# Minibinder variants against an actinomycete carrier domain

The target was a carrier domain-containing protein from Actinomycetes, and the sequence used may represent a single domain of it.

Target sequence: MSNSVTSASAASFADVVLALLVDKYEAPAETTSVDTDFESIGFDSLILVEVAVDLSRQYGVEVADDELQEAGTALGVAELLVAKGAAA

Starting binder sequence: SPREELEEELEDLRIIFRRFAQRLRAIGDERLEKKKEEALAEAIALLREAESIVEYGEGDEETVEEVRRVSEEARKAMRRMLRKIRREAQ

Backbone model:
């Protein structure tokens, strides 16, 4: 069992999640990276509800907004998706 | 099936609407009560538009595309309204 396989999958998902936040939810592209805390860019619980709905439908997994808050960053969300067995 | 996709779209939109209404109620600035009422009324109207398309549409893939479009516009509107009202409350 290798972190490099999980990290590679998570890295790919992190880029997708980051693009979602920037393109659809207007995260500031210049200051938002996969490690940026959601709280620092002003994402409130309504945006996280929408993101949870989007990701649940897109990846066929159940993701809730409180899980996204706990994950805290696009990378954390990507790791959560991998842990839930998401498949693109 | 298109019918299942339509029900999923409405379910998702209703979840988002309930949270939007909760966040509006949490803003306790009396100066903004009329703006909050107007925002809630607009969100309700958009939700009703989506529900009407599901009820009266043909229930095919074209109906699904229309509901998704209206739902996305409703979600964008709710985000903008909540953001604006929160800024004014600061």
């Amino acid at each position: 069992m290798s972190n490099s396989v999980t990290s590679a999958s998570a890295a790919s998902f992190a880029d997708v999640v980051l693009a979602l936040l920037v393109d659809k939810y207007e995260a500031p592209a210049e200051t938002t990276s996969v490690d940026t805390d959601f709280e620092s860019i002003g994402f409130d619980s309504l945006i996280l509800v929408e993101v949870a709905v989007d990701l649940s439908r897109q990846y066929g997994v159940e993701v809730a907004d409180d899980e996204l808050q706990e994950a805290g960053t696009a990378l954390g969300v990507a790791e959560l998706l991998v842990a839930k067995g998401a498949a693109a | 099936s298109p019918r299942e996709e339509l029900e999923e779209e409405l379910e998702d939109l209703r979840i988002i609407f309930r949270r939007f209404a909760q966040r509006l109620r949490a803003i306790g600035d009396e100066r903004l009560e009329k703006k909050k009422e107007e925002a809630l009324a607009e969100a309700i109207a958009l939700l009703r538009e989506a529900e009407s398309i599901v009820e009266y549409g043909e229930g095919d893939e074209e109906t699904v595309e229309e509901v998704r479009r209206v739902s996305e516009e409703a979600r964008k509107a709710m985000r903008r309204m909540l953001r604006k009202i929160r800024r004014e409350a600061q």

The site was mostly helical. It combined the target's hydrophobic Leu46, Ile47, Val49 and Val53 with its polar or charged Lys24, Tyr25, Ser45, Glu50, Asp54 and Arg57, along with Asp44 in a loop. The 90-residue minibinder faced this surface with helices 1 and 3.

All structures and binding outcomes here were computed, not measured. Each trial made one swap in the binder and was compared with the parent, meaning the best design up to that point.

## 1. Glu8 to Ile

Glu8, on binder helix 1, lay against target Arg57 and formed a salt bridge with it. Introducing Ile here left the predicted affinity about the same, and the parent was kept. Ile8 had no steady target contact, while binder Ile16 gained one with target Val53. The salt bridge seemed dispensable, perhaps because binder Asp12 also paired with target Arg57.

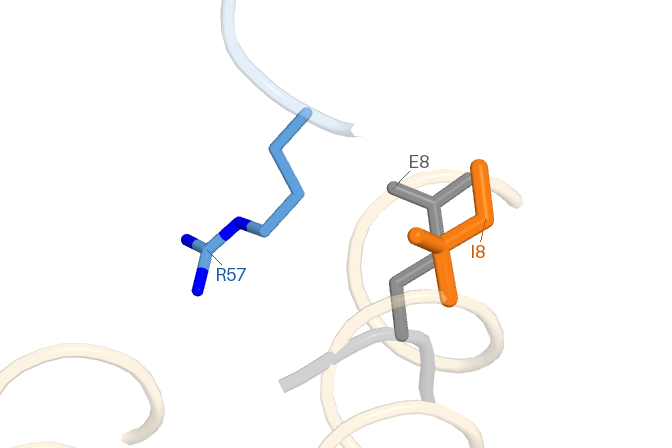
Binder Glu8 to Ile beside target Arg57, with the old side chain in gray, the new one in orange and the target residue in blue. Only one of the repeated predictions is pictured each time, with dashes for its possible hydrogen bonds; some don't hold up in repeat predictions, and the text doesn't count them.

## 2. Arg25 to Ser

Binder Arg25, on helix 1, made no lasting contact with the target. Predicted affinity after the swap to Ser stood above that of the parent, so Ser25 was carried forward. The serine did not engage the target either, although binder Ile16 now reached target Val53. A small shift in how the helix sat may have helped, but the same contact had appeared in trial 1 without benefit, so the cause remained uncertain.

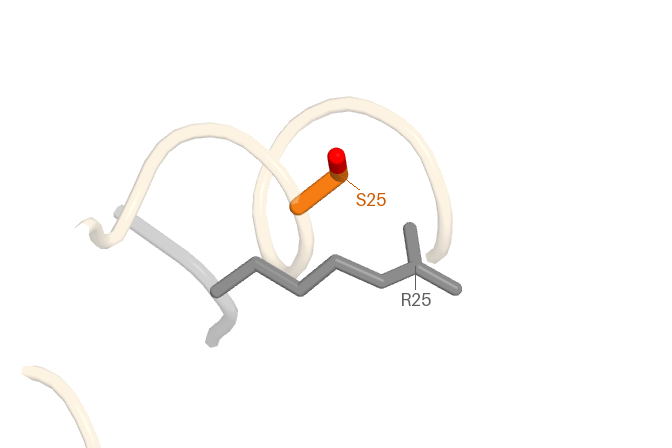
Binder Arg25 to Ser, with no target residue near enough to draw.

## 3. Arg87 to Lys

Arg87 sat near the end of binder helix 3, without a steady partner on the target. The computed verdict on Lys was essentially unchanged binding, and Arg87 stayed. Lysine also found no partner, as might be expected when one long, positive side chain replaces another outside the interface.

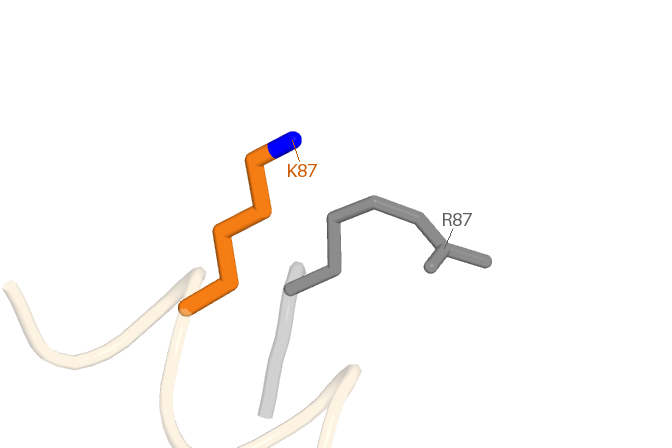
Binder Arg87 to Lys, with no target residue in drawing range.

## 4. Glu72 to Tyr

Glu72, on binder helix 3, formed a salt bridge with target Lys24. Introducing Tyr sharply lowered the predicted affinity, and the swap was dropped. The variant could not be placed on the target with confidence, so its contacts were unknown. Losing the negative charge opposite the lysine was a likely cause, though the bulk of the ring could also have contributed.

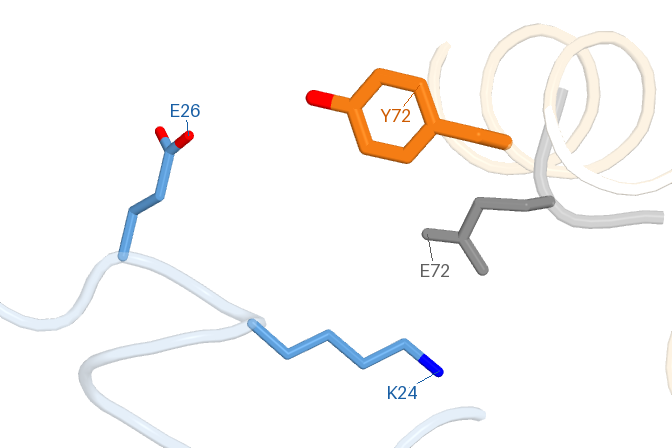
Binder Glu72 to Tyr, with target Lys24 and Glu26.

## 5. Ile16 to Phe

Ile16, midway along binder helix 1, rested against target Glu50 and Val53. With Phe in its place, modelled affinity fell far below that of the parent, which was retained. No reliable bound arrangement emerged. The aromatic ring was probably too large, or the wrong shape, for the space that isoleucine filled against the target helix.

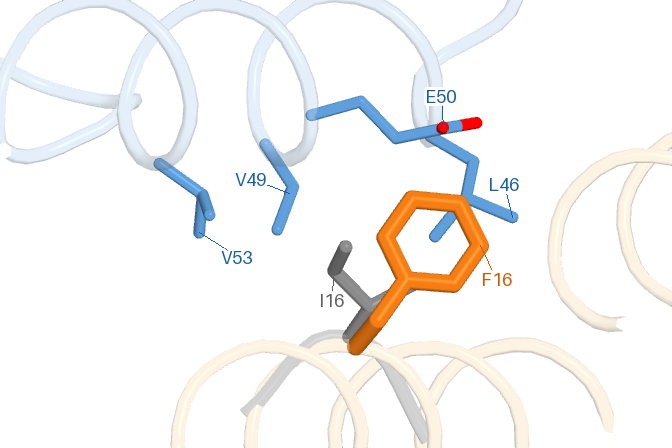
Binder Ile16 to Phe, laid onto the parent's pose, with target Leu46, Val49, Glu50 and Val53.

## 6. Arg79 to Val

Arg79, on binder helix 3, pressed against target Tyr25 and Glu50 and made a salt bridge with the latter. The verdict on Val was greatly reduced binding in the prediction, so Arg79 stayed. The model gave no trustworthy placement for this variant. Valine is short and uncharged, and it presumably could neither span the gap to the tyrosine nor balance the glutamate's charge.

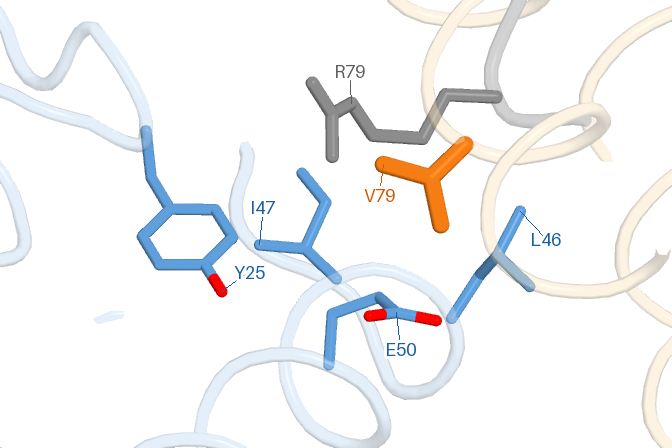
Binder Arg79 to Val, with target Tyr25, Leu46, Ile47 and Glu50.

## 7. Glu9 to Leu

Glu9 lay in an acidic stretch of binder helix 1 and had no steady target contact. Introducing Leu raised the predicted affinity, and Leu9 joined Ser25 in the parent. The leucine also stayed off the target, so contacts did not explain the gain. It may have steadied the binder itself, since leucine favors helices and the swap removed one of several crowded negative charges.

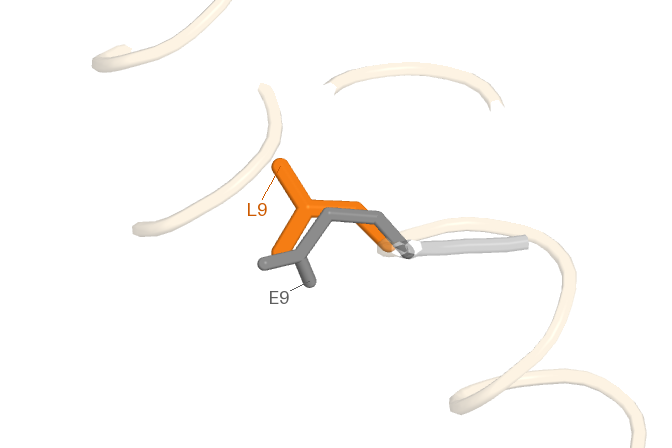
Binder Glu9 to Leu, with no target residue close enough to show.

## 8. Ile16 to Phe

In the parent carrying Leu9, binder Ile16 touched target Leu46, Glu50 and Val53. Computed affinity after the swap to Phe stood far below that of the parent, and Ile16 was kept. Once again the bound arrangement was uncertain. The same result in two backgrounds suggested a local problem with fitting the ring.

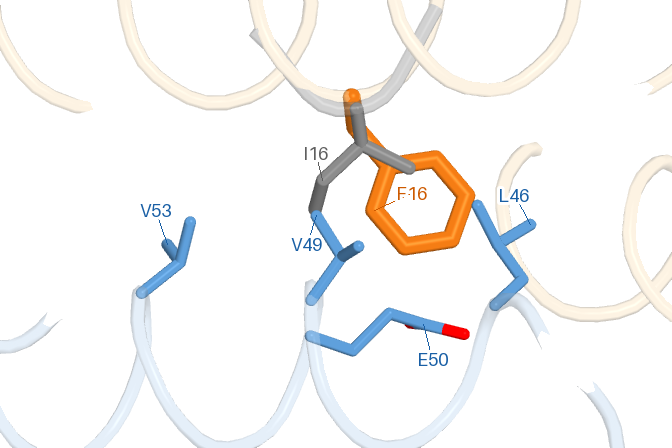
Binder Ile16 to Phe, overlaid on the parent's pose, among target Leu46, Val49, Glu50 and Val53.

## 9. Arg19 to Ala

Arg19, on binder helix 1, leaned on target Val49 and formed a salt bridge with target Asp65. The predicted verdict on Ala was improved binding, and Ala19 was carried forward. Alanine kept the contact with the valine but gave up the salt bridge. Binder Arg23 gained packing against target Leu46, while binder Arg75 lost its packing against target Glu50 but kept their charge pairing. A small, helix-favoring residue may have let the helices settle together more comfortably.

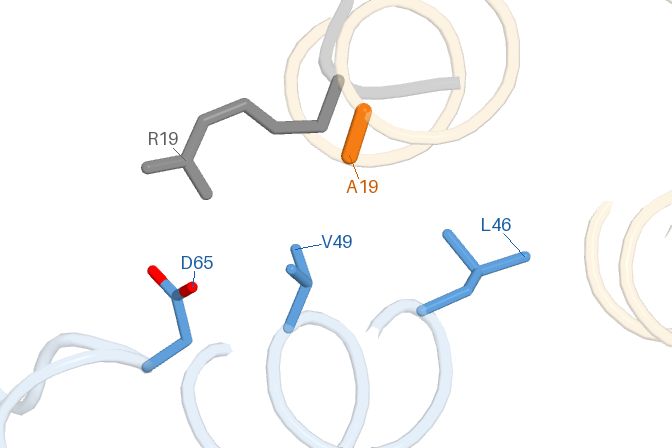
Binder Arg19 to Ala, with target Leu46, Val49 and Asp65.

## 10. Glu7 to Lys

Glu7, early in binder helix 1, had no consistent contact with the target. Introducing Lys kept the expected affinity about where it was, and the parent did not change. Lys7 made no steady contact either, which probably explains why even a charge reversal was tolerated.

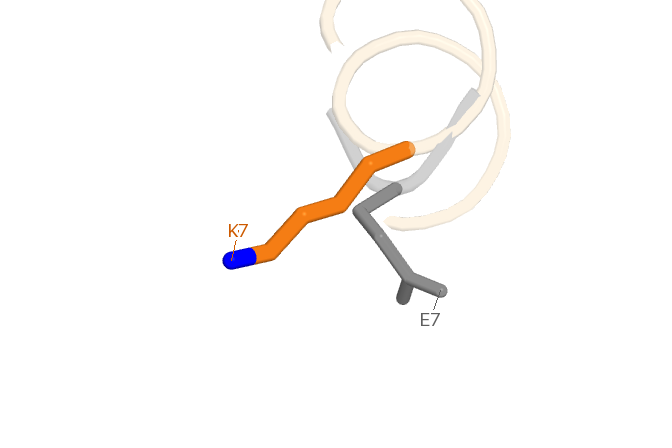
Binder Glu7 to Lys, with no target residue near enough to appear.

## 11. Arg75 to Tyr

Arg75, on binder helix 3, formed salt bridges with target Glu50 and Asp54 and a hydrogen bond to target Tyr25, while lying near the like charge of target Lys24. Predicted affinity with Tyr stood far below that of the parent, so the swap was discarded.

Tyr75 only rested against target Glu50. Binder Ile16 lost touch with target Val53, and binder Glu72 no longer lay close to target Asp54. Relief from like-charge neighbors apparently could not make up for losing the arginine's polar network.

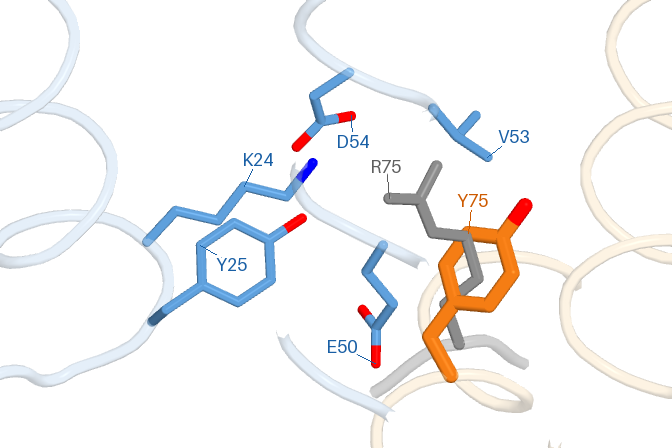
Binder Arg75 to Tyr, with target Lys24, Tyr25, Glu50, Val53 and Asp54.

## 12. Arg75 to Trp

Binder Arg75, with its links to target Tyr25, Glu50 and Asp54, was next swapped for Trp. The modelled verdict was reduced binding, and the arginine stayed. Trp75 lay across target Glu50, Val53 and Asp54, and binder Ile16 gained contact with target Val49. However, binder Glu72 lost its salt bridge to target Lys24 and its proximity to target Asp54, and binder Arg79 lost packing against target Glu50.

The broader ring may have recovered more surface contact than tyrosine did, which would fit the smaller loss. Neither aromatic residue offered a positive charge to this acidic patch.

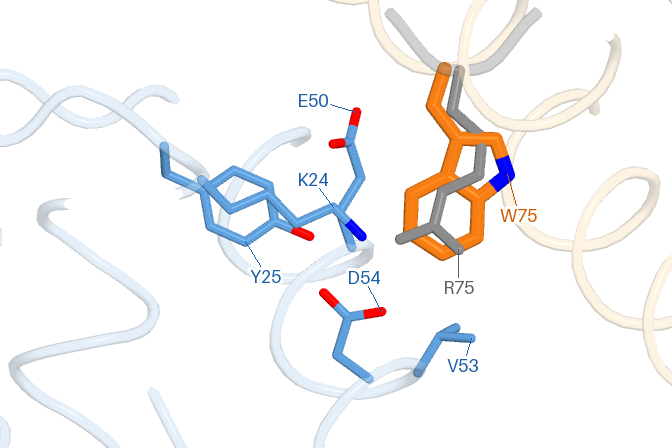
Binder Arg75 to Trp, with target Lys24, Tyr25, Glu50, Val53 and Asp54.

## 13. Ile16 to Met

In this parent, binder Ile16 sat against target Glu50 and Val53. Introducing Met greatly lowered the computed affinity, and the swap was not kept. No dependable model of the complex resulted. Methionine and phenylalanine are both hydrophobic, so the position seemed to need more than that property, most likely the compact, branched shape of isoleucine.

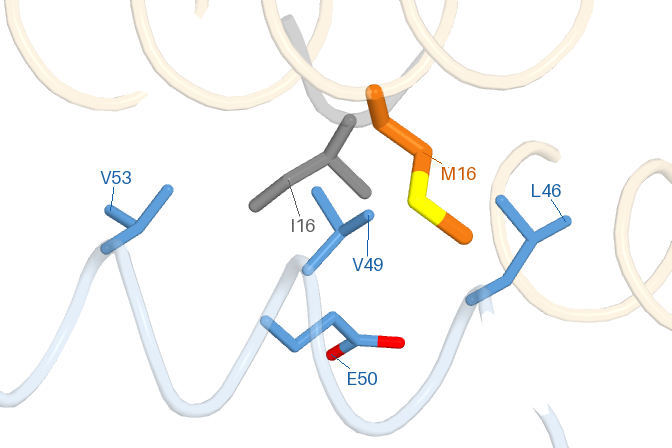
Binder Ile16 to Met, with target Leu46, Val49, Glu50 and Val53.

## 14. Glu8 to Ile

Binder Glu8 still touched target Arg57 and paired with its charge, now in a parent carrying Leu9, Ala19 and Ser25. Predicted affinity after the swap to Ile stood about level with that of the parent, which was retained. This time Ile8 lay against the arginine, but the salt bridges to it from binder positions 8 and 11 were both lost. Binder Arg75 regained packing against target Glu50. Either packing offset the lost charge pairs, or they had contributed little.

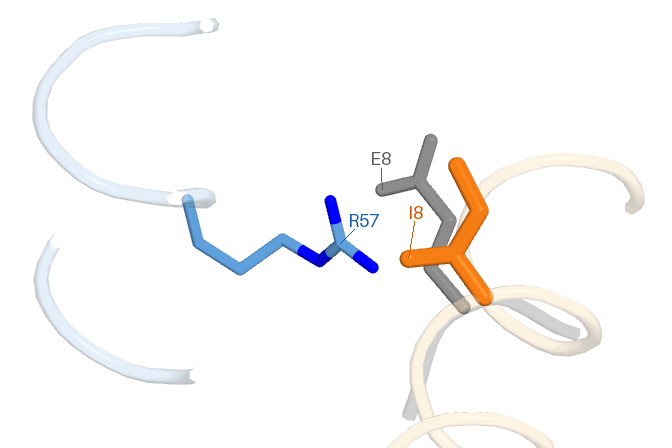
Binder Glu8 to Ile, next to target Arg57.

## 15. Ile15 to Val

Ile15, on binder helix 1, only grazed target Val49 and Val53. The computed verdict on Val was much the same binding, and Ile15 stayed. Valine brushed the same residues, and binder Arg75 again closed up against target Glu50. The extra carbon of isoleucine seemed to matter little at this marginal position.

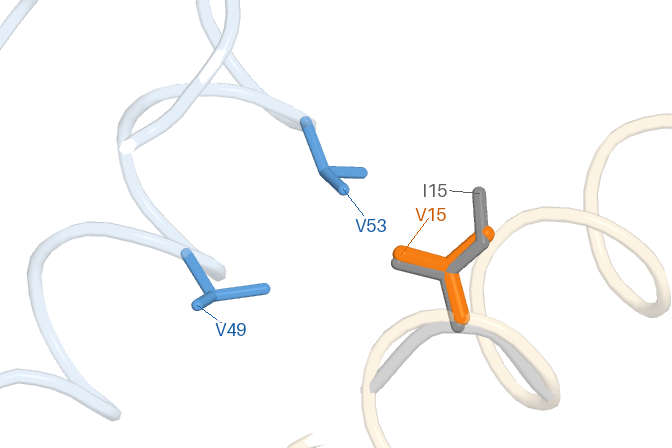
Binder Ile15 to Val, with target Val49 and Val53.

## 16. Arg23 to Lys

Arg23, on binder helix 1, hydrogen-bonded to target Ser45, lay against target Ser45 and Leu46, and formed a salt bridge with target Asp65. Introducing Lys left the modelled affinity about the same, so the parent stood. Lysine kept the hydrogen bond and packing but lost the salt bridge, and binder Glu72 was no longer close to target Asp54. As in trial 9, pairing with target Asp65 appeared unnecessary.

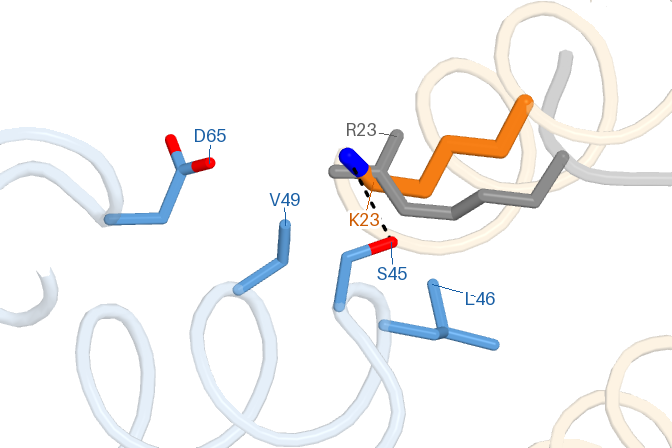
Binder Arg23 to Lys, with target Ser45, Leu46, Val49 and Asp65.

## 17. Glu8 to Gln

Binder Glu8, packed and charge-paired with target Arg57, was swapped for its neutral counterpart, Gln. Expected affinity stood roughly level with that of the parent, and Glu8 remained. Gln8 still touched the arginine, though neither it nor binder Glu11 made a salt bridge there. Binder Arg75 gained packing against target Glu50 and a hydrogen bond to its backbone. Together with the Ile variants, this suggested that position 8 did not need a charge.

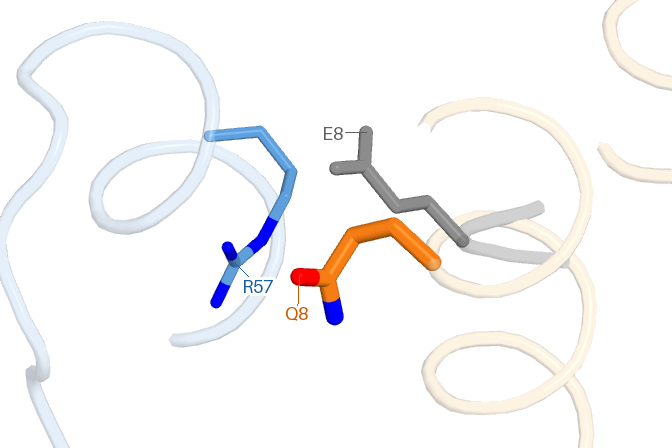
Binder Glu8 to Gln, beside target Arg57.

## 18. Arg23 to Asp

Binder Arg23, in contact with target Ser45, Leu46 and Asp65, was swapped for the shorter, oppositely charged Asp. The predicted verdict was improved binding, and Asp23 was carried forward. Of the arginine's contacts it kept only the hydrogen bond to target Ser45, while binder Arg75 regained packing against target Glu50.

A short side chain may hold that hydrogen bond with less loss of freedom than Arg or Lys, which would fit the neutral result for lysine. The contacts alone did not settle the reason.

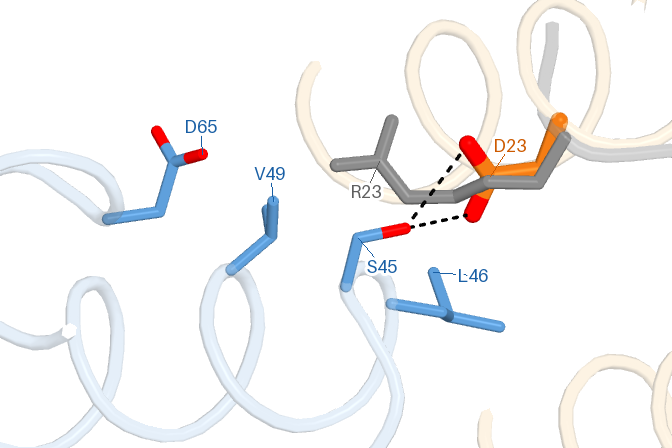
Binder Arg23 to Asp, with target Ser45, Leu46, Val49 and Asp65.

## 19. Leu82 to Lys

Leu82, on binder helix 3, made a hydrophobic contact with target Leu46. Introducing Lys lowered the predicted affinity, and Leu82 was kept. Lys82 still touched target Leu46 and added a salt bridge with target Asp44. The new pair probably did not repay the cost of placing a flexible, charged side chain against a hydrophobic surface.

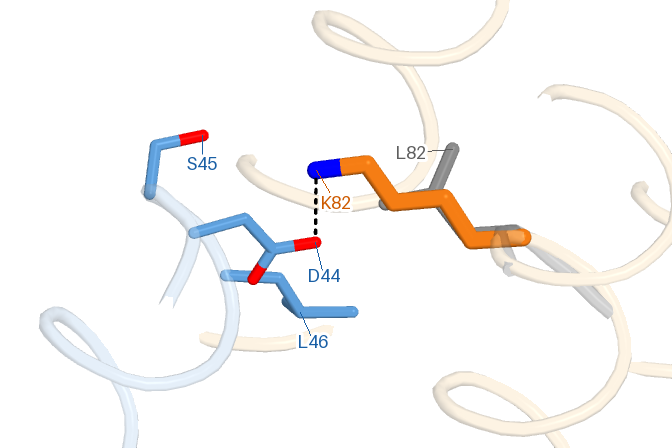
Binder Leu82 to Lys, with target Asp44, Ser45 and Leu46.

## The best design

The best design came from trial 18 and carried four swaps: Glu9 to Leu, Arg19 to Ala, Arg23 to Asp and Arg25 to Ser. Its predicted binding was far better than that of the start, and its interface was modelled with confidence.

Final binder sequence: SPREELEELLEDLRIIFRAFAQDLSAIGDERLEKKKEEALAEAIALLREAESIVEYGEGDEETVEEVRRVSEEARKAMRRMLRKIRREAQ

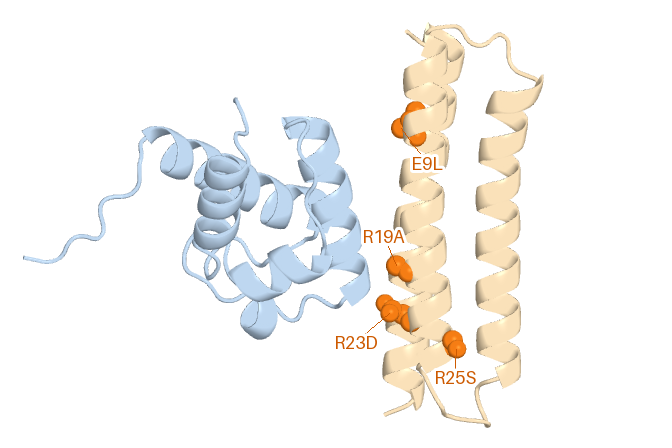
The whole final complex, with the target in pale blue, the binder in pale orange and the side chains that differ from the start as orange spheres.

## What this target wants from a binder

On binder helix 3, the predictions favored matched charges: Arg75 facing target Tyr25, Glu50 and Asp54, Arg79 pairing with target Glu50, and Glu72 opposite target Lys24. They also favored hydrophobic Leu82 against target Leu46. Binder Arg86 paired with target Asp44, but its contribution was not tested.

On binder helix 1, they favored compact side chains: branched Ile16 against target Glu50 and Val53, small Ala19 against target Val49, and Asp23 hydrogen-bonding to target Ser45. Binder Asp12 met target Val53 and Arg57, and binder Phe20 met target Leu46, though neither was varied. Off the interface, binder Leu9 and Ser25 were preferred for unclear reasons, while positions 7, 8, 15 and 87 tolerated the swaps tried.

The predictions argued against longer or bulkier residues at binder position 16, aromatic rings in place of the charges at 72 and 75, a short neutral residue at 79, and lysine at 82. Salt bridges were not equally valuable: swaps that removed those to target Lys24, Glu50 and Asp54 were costly, those to target Asp65 could be given up, and a new one to target Asp44 did not make up for replacing a hydrophobic side chain.